Reshaping a minibinder for a Methylomonas histidine kinase

The starting design is a helical minibinder of 69 residues that lays its first two helices against a histidine kinase from Methylomonas, or possibly one domain of it.

Target: MKTTKKRCKQLLRDIEGQAGELAMLTDGLSLLSELHTLARRVLELANTLTLQTEDLKKKHYLSALISSEALGELAEIADTDAASQLEDRLFAANADSPVASDRFFQELLEKIDARFARLTDAIQDLLHLAELDPDREDD

Starting design: SWNFSREEIAFFATLFQQLHPHFRKRHGGDEAATERELRERMTLYARVPFEDDEVDAELLIRQVRRYLQ

Here is the predicted structure of the unmutated complex.
């Protein structure tokens, strides 16, 4: 069974990878600029968490992770209501654009949004693991 | 040979019109670096909406440029 620290480190790698991919997919398209900025911020925060915790022994890892301001900001980004409101703004802005009537751009936007949803799910998984009692996971 | 319909090429041309100046600015006018980044992005966009792993990005960009001329 993987330790909770090992699971969190894997999730951080996954978050970095998914945020990087989302940032790449959204870069340079004006309708996607808010999502691009957010993806780059998630990447920065995940890297900050990795650097803040990389040298910690496993019994100190979770307390450092949960107390990090970077994890707090990730929690705000991945909040279900906040994420849903961003998605609503994204599709509303698309509806007013000449590109928005293009069925291919709508399909691209939906797939990009699915990747954003996957990213917020990964962040929520990390938050869940970080809140677990270390004594119950690391025996 | 051409793997996308004229309608699909028009979609990529719309994306190209935003992306090309953006990448050119990022690379300080370096045409080789700009073209390389464009090929990478067009490959990703072909895979995302069309689920096609065998796109020829050089051909796609050439078709897009011809469409826009």
């Amino acid at each position: 069974m993987k330790t909770t620290k090992k699971r969190c480190k894997q999730l951080l790698r996954d978050i970095e990878g998914q945020a990087g991919e989302l940032a790449m997919l959204t870069d340079g398209l004006s309708l996607l600029s808010e999502l691009h900025t957010l993806a780059r911020r998630v990447l920065e925060l995940a890297n900050t968490l990795t650097l803040q915790t990389e040298d910690l022994k496993k019994k100190h890892y979770l307390s450092a992770l949960i107390s990090s301001e970077a994890l707090g900001e990730l929690a705000e980004i991945a909040d279900t209501d906040a994420a849903s409101q961003l998605e609503d703004r994204l599709f509303a802005a698309n509806a007013d654009s000449p590109v928005a009537s293009d069925r291919f751009f709508q399909e691209l936007l939906e797939k990009i949004d699915a990747r954003f949803a996957r990213l917020t799910d990964a962040i929520q998984d990390l938050l869940h693991l970080a809140e677990l009692d270390p004594d119950r996971e690391d025996d | 040979s051409w793997n996308f319909s004229r309608e699909e090429i028009a979609f990529f041309a719309t994306l190209f019109q935003q992306l090309h100046p953006h990448f050119r600015k990022r690379h300080g006018g370096d045409e080789a670096a700009t073209e390389r980044e464009l090929r990478e992005r067009m490959t990703l966009y072909a895979r995302v909406p069309f689920e096609d792993d065998e796109v020829d990005a050089e051909l796609l960009i050439r078709q897009v440029r011809r469409y826009l001329q």

The binder's Phe11, Leu15, Leu19, Leu44, Tyr45 and Val48 cover a hydrophobic target surface that includes Met24, Leu25, Leu29, Phe104, Phe105 and Leu108. Beside it, the binder's His22, Arg26 and Arg41 gather around target Asp27.

Every structure and binding outcome here comes from computation rather than measurement. Each variant is compared with the template, the best design so far. Substitutions are always in the binder.

1. What does Glu8Phe do on helix 1, where the glutamate rests against target Phe104? Prediction: affinity is essentially unchanged in the model, and the template stays. The new ring also meets Phe104, apparently without adding anything useful.

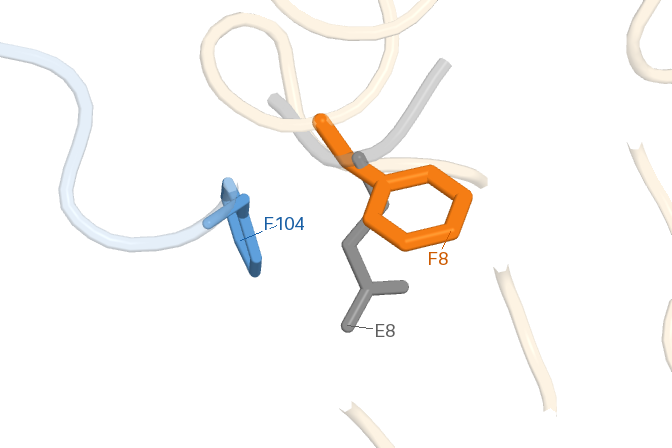
Glu8Phe beside target Phe104, with the old side chain gray, the new one orange and the target's residues blue. Each close-up shows one of several predicted models, with close polar atoms joined by dashes; the description keeps to bonds found in a majority of the models.

2. How does Glu7His fare, replacing a salt bridge to target Arg103 and a contact with Phe104? Prediction: the variant is less likely to bind, by the model. Histidine only grazes target Asp102, and the lost charge pair and packing probably account for the cost.

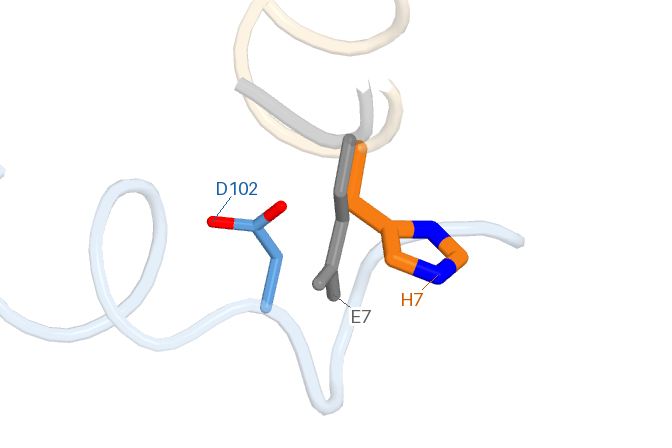
Glu7His near target Asp102, with the template overlaid on the variant's pose.

3. What follows from Phe50Tyr, which adds a hydroxyl to a helix 2 ring lying against target Phe104? Prediction: modelled affinity falls. Tyrosine finds no lasting contact with the target, so a polar tip may be unwelcome here.

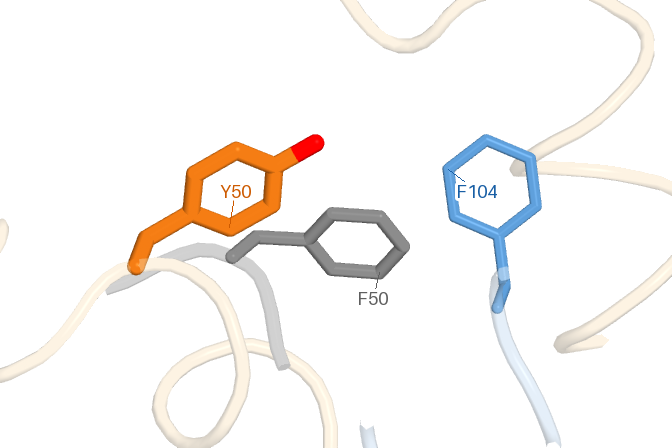
Phe50Tyr beside target Phe104.

4. What about Phe11Met + Leu44Asp + Phe50Leu? Phe11 touches target Phe104, Phe105 and Leu108, Leu44 covers target Met24 and Leu25, and Phe50 meets target Phe104. Prediction: the combination is expected to be damaging. Met11 trades Leu108 for target Asp102, Asp44 keeps only Met24, and Leu50 has no steady partner. Thinner hydrophobic coverage is a plausible cause, though the three effects cannot be separated.

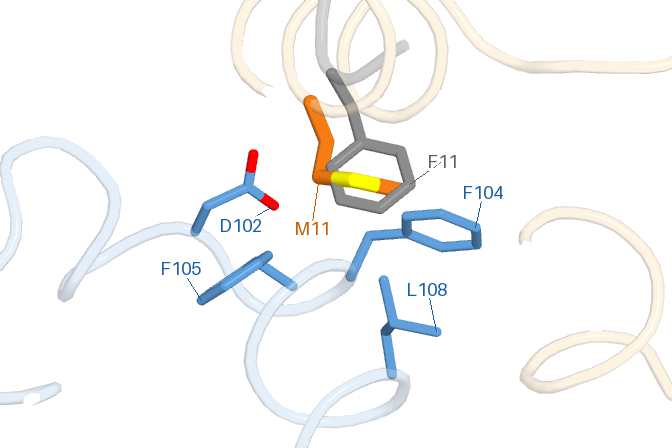
Phe11Met among target Asp102, Phe104, Phe105 and Leu108.

5. What happens with Glu8Gln + Leu15Lys + Leu44Phe, at positions touching target Phe104, Leu29 and the Met24/Leu25 pair, respectively? Prediction: computed affinity falls sharply. The binder can no longer be placed reliably. A lysine charge against hydrophobic Leu29 is one suspect, and extra bulk at position 44 is another.

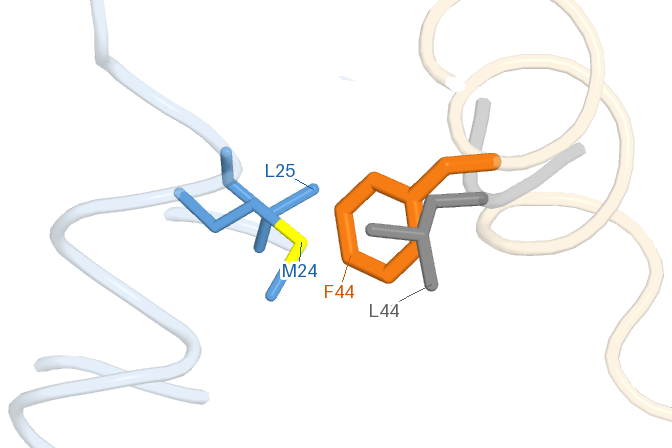
Leu44Phe beside target Met24 and Leu25.

6. How does Arg41Pro behave? This helix 2 arginine forms a salt bridge with target Asp27 and hydrogen bonds to the backbone of Met24 and Asp27. Prediction: binding is far less likely, by the model, and no trustworthy complex emerges. Proline can supply none of those bonds and may also distort the helix.

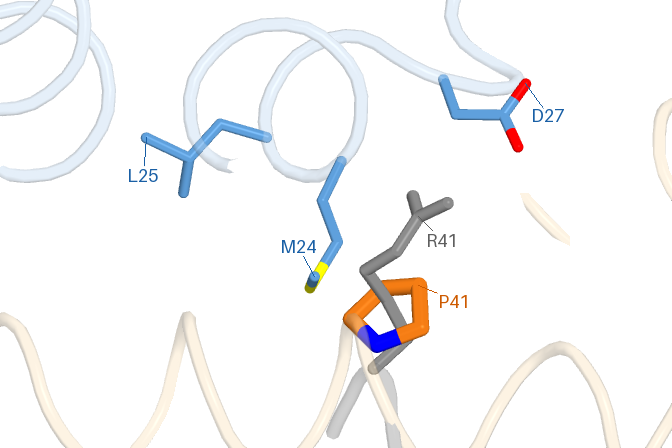
Arg41Pro with target Met24, Leu25 and Asp27.

7. What is the effect of Gln18Ala, shortening a side chain that touches target Leu29 and hydrogen bonds to the Ser30 backbone? Prediction: the model finds it tolerated, with no gain to carry forward. Alanine merely brushes target Gly28 and Leu29, suggesting that the glutamine's contacts contribute little.

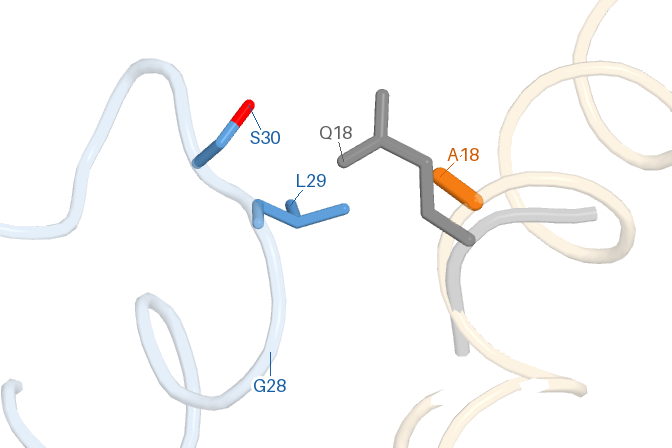
Gln18Ala next to target Gly28, Leu29 and Ser30.

8. What comes of Gln18Glu + Arg41Tyr + Tyr45Phe? Gln18 contacts target Leu29 and Ser30, and Arg41 holds target Met24 and Asp27. Tyr45 hydrogen bonds to the target's Leu25 backbone while touching Leu25, Leu29 and Leu108. Prediction: the set is expected to be severely damaging. Its placement is too uncertain to read contacts from, but losing both the arginine's charge and the Tyr45 hydroxyl could remove polar anchors.

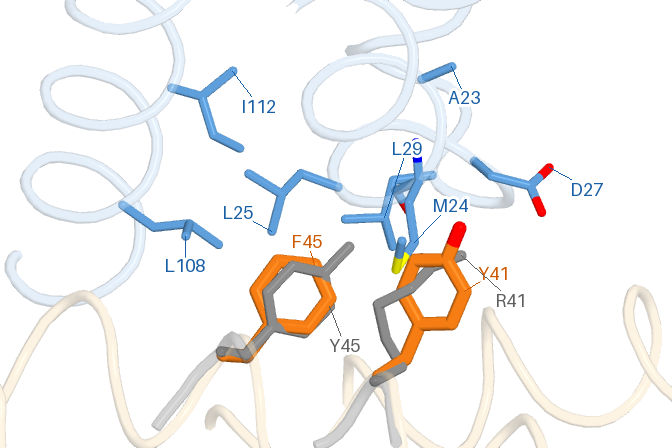
Tyr45Phe and Arg41Tyr overlaid on the template's pose, near target Met24, Leu25, Asp27, Leu29 and Leu108.

9. What does Pro49Arg do on helix 2, where proline only skims target Phe104, Glu107, Leu108 and Lys111? Prediction: modelled affinity rises substantially, and this variant becomes the template. Arg49 lies against Glu107 and forms a salt bridge with it. Elsewhere, binder Val48 reaches target Arg115, while binder Gln18 releases its contacts. The longer reach probably helps, and removing proline may also steady the helix.

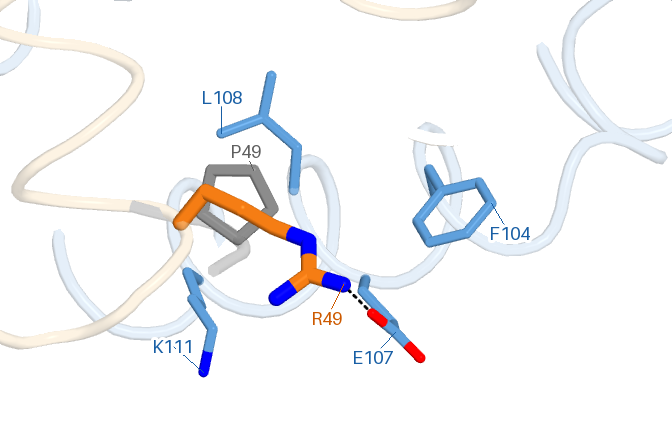
Pro49Arg facing target Phe104, Glu107, Leu108 and Lys111.

10. How does the new template respond to Leu15Phe, where leucine touches target Leu29? Prediction: the variant is much less likely to bind, by the model. The ring keeps Leu29 and adds target Phe105 and Leu108, so the contacts alone do not explain the loss.

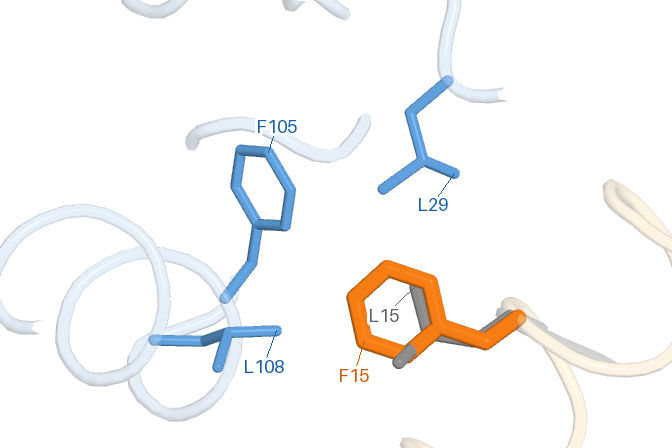
Leu15Phe among target Leu29, Phe105 and Leu108.

11. What about Leu15Ile + His22Arg + Leu44Tyr? Leu15 meets target Leu29, His22 hydrogen bonds to target Asp27 and touches Gly28, and Leu44 covers target Met24 and Leu25. Prediction: computed affinity drops steeply, leaving no dependable picture of the complex. Altered shapes at these close contacts may spoil the fit, but no single substitution can be blamed.

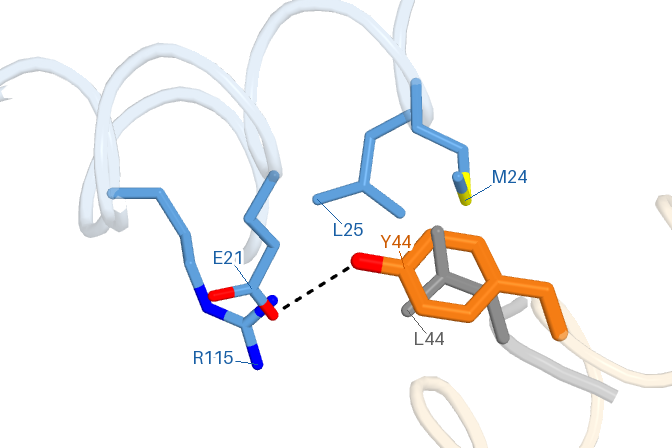
Leu44Tyr with target Glu21, Met24, Leu25 and Arg115.

12. What does Arg41Tyr do alone, replacing the salt bridge to target Asp27 and the packing and backbone hydrogen bond at Met24? Prediction: the model rates it damaging. The binder adopts a different pose, with Tyr41 against target Leu31 and hydrogen bonded to Asn94. This suggests that arginine helps set the binder's orientation.

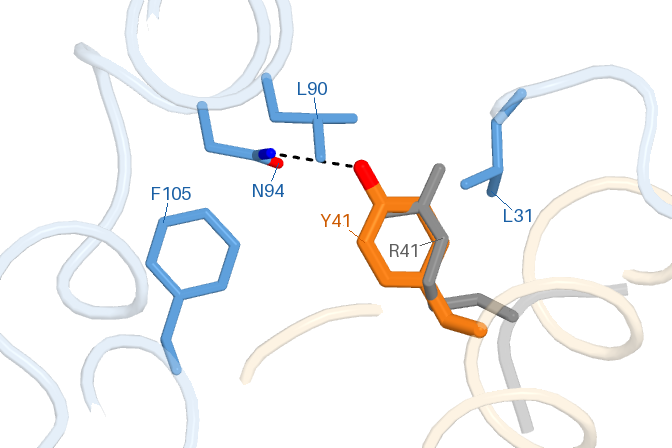
Arg41Tyr near target Leu31, Leu90, Asn94 and Phe105, with the template overlaid on the variant's pose.

13. How does helix 1 take Phe11Tyr + Leu15Ser + Phe23Tyr? Phe11 sits against target Phe104, Phe105 and Leu108, Leu15 meets target Leu29, and Phe23 hardly reaches target Asp27. Prediction: there is a large fall in expected affinity. Tyr23 gains a hydrogen bond to Asp27, but Tyr11 keeps only Phe104 and Ser15 makes no stable contact. The lost hydrophobic packing seems to outweigh the new bond.

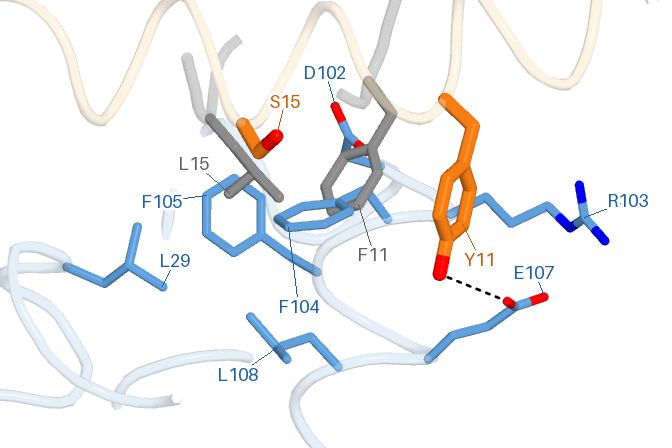
Phe11Tyr and Leu15Ser with target residues including Leu29, Phe104, Phe105 and Leu108.

14. What results from Glu8Gln + Arg41Ile + Leu44Phe? The original residues contact target Phe104, Met24/Asp27 and Met24/Leu25, respectively. Prediction: by the model, binding becomes far less likely, and the docking is unresolved. Isoleucine cannot pair with Asp27, which fits the other Arg41 results, although both accompanying substitutions also appear in variant 5 and may contribute.

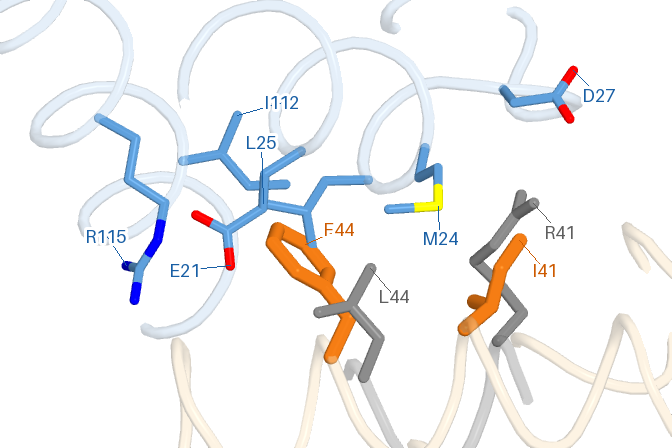
Leu44Phe and Arg41Ile overlaid on the template's pose, near target Glu21, Met24, Leu25 and Asp27.

15. What happens with Tyr45Leu + Arg49Tyr + Ala57Val? Tyr45 touches target Leu25 and Leu108 and bonds to the Leu25 backbone, Arg49 pairs with target Glu107, and Ala57 on helix 3 has no regular target contact. Prediction: the trio is expected to be advantageous, and it becomes the template. Leu45 keeps only Leu108, and Val57 stays out of contact. Tyr49 spreads across target Phe104, Glu107 and Leu108, hydrogen bonding to Glu107 and, through its backbone, to Lys111. Binder Leu15 gains target Phe105, and binder Gln18 recovers its contacts. Broader packing at position 49 may explain the gain, but the credit belongs to the set.

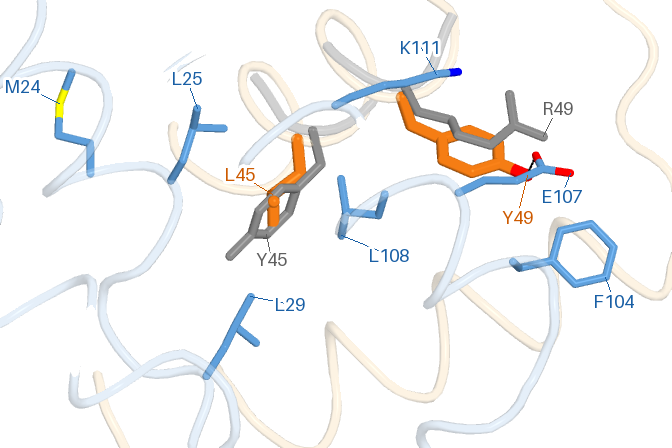
Arg49Tyr and Tyr45Leu with target residues including Leu25, Phe104, Glu107, Leu108 and Lys111.

16. What does Tyr49Glu do in place of the ring spanning target Phe104, Glu107 and Leu108? Prediction: modelled affinity falls a long way. Glu49 keeps the backbone bond to target Lys111 and bonds to the Leu108 backbone, but it brings a negative charge close to Glu107. Repulsion and lost ring packing probably both matter.

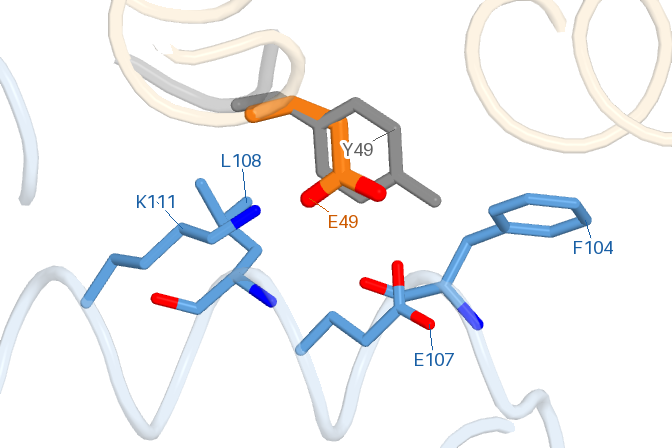
Tyr49Glu facing target Phe104, Glu107, Leu108 and Lys111.

17. And what of Tyr49Phe, which keeps that ring but removes the hydroxyl available to target Glu107? Prediction: computed affinity holds about level, so the template keeps tyrosine. Phe49 loses Glu107 but retains target Phe104, Leu108 and the backbone bond to Lys111. The ring appears to matter more than its hydroxyl.

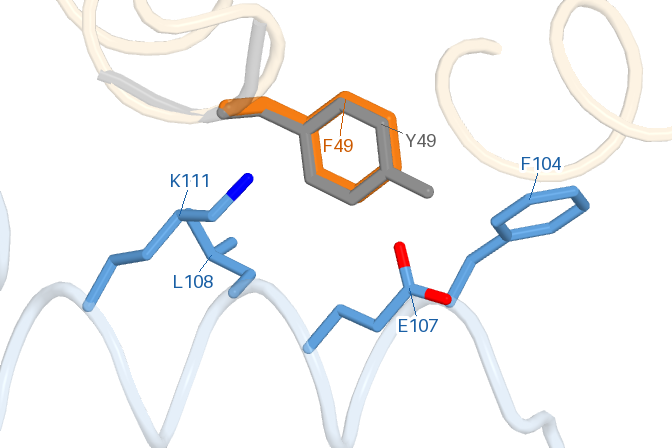
Tyr49Phe facing target Phe104, Glu107, Leu108 and Lys111.

The best design overall is variant 15, which differs from the start by Tyr45Leu + Pro49Tyr + Ala57Val. The model places it confidently and rates it far more likely to bind than the starting design.

Final design: SWNFSREEIAFFATLFQQLHPHFRKRHGGDEAATERELRERMTLLARVYFEDDEVDVELLIRQVRRYLQ

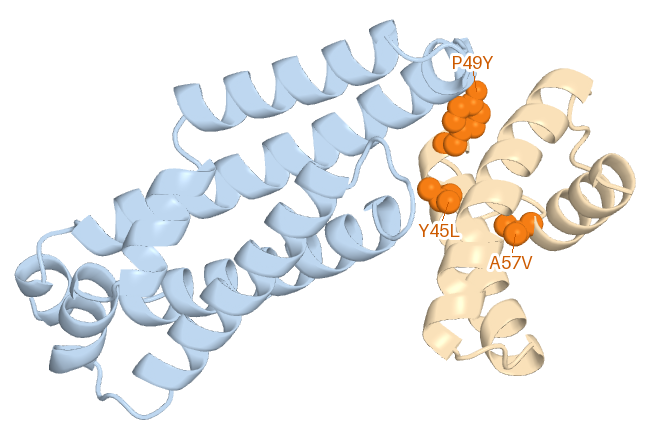
The final complex, with the target pale blue, the binder pale orange and the substituted Leu45, Tyr49 and Val57 side chains as orange spheres.

The predictions favor a binder that covers the target's hydrophobic surface with closely fitting nonpolar side chains: phenylalanine at binder positions 11 and 50, and leucine at 15 and 44, although the evidence for 11 and 44 comes only from combined substitutions. They also favor keeping binder Arg41 against target Asp27. At position 49, they prefer an aromatic ring over target Phe104 and Leu108, alongside binder Leu45 and Val57, while an arginine paired with target Glu107 also improves on proline.

Binder positions 8 and 18 look more forgiving, accepting phenylalanine and alanine respectively. The changes to avoid, by the model, are an acid at 49, replacement of Arg41, histidine in place of Glu7, a hydroxyl on Phe50, phenylalanine at 15, and probably polar side chains within the hydrophobic contact.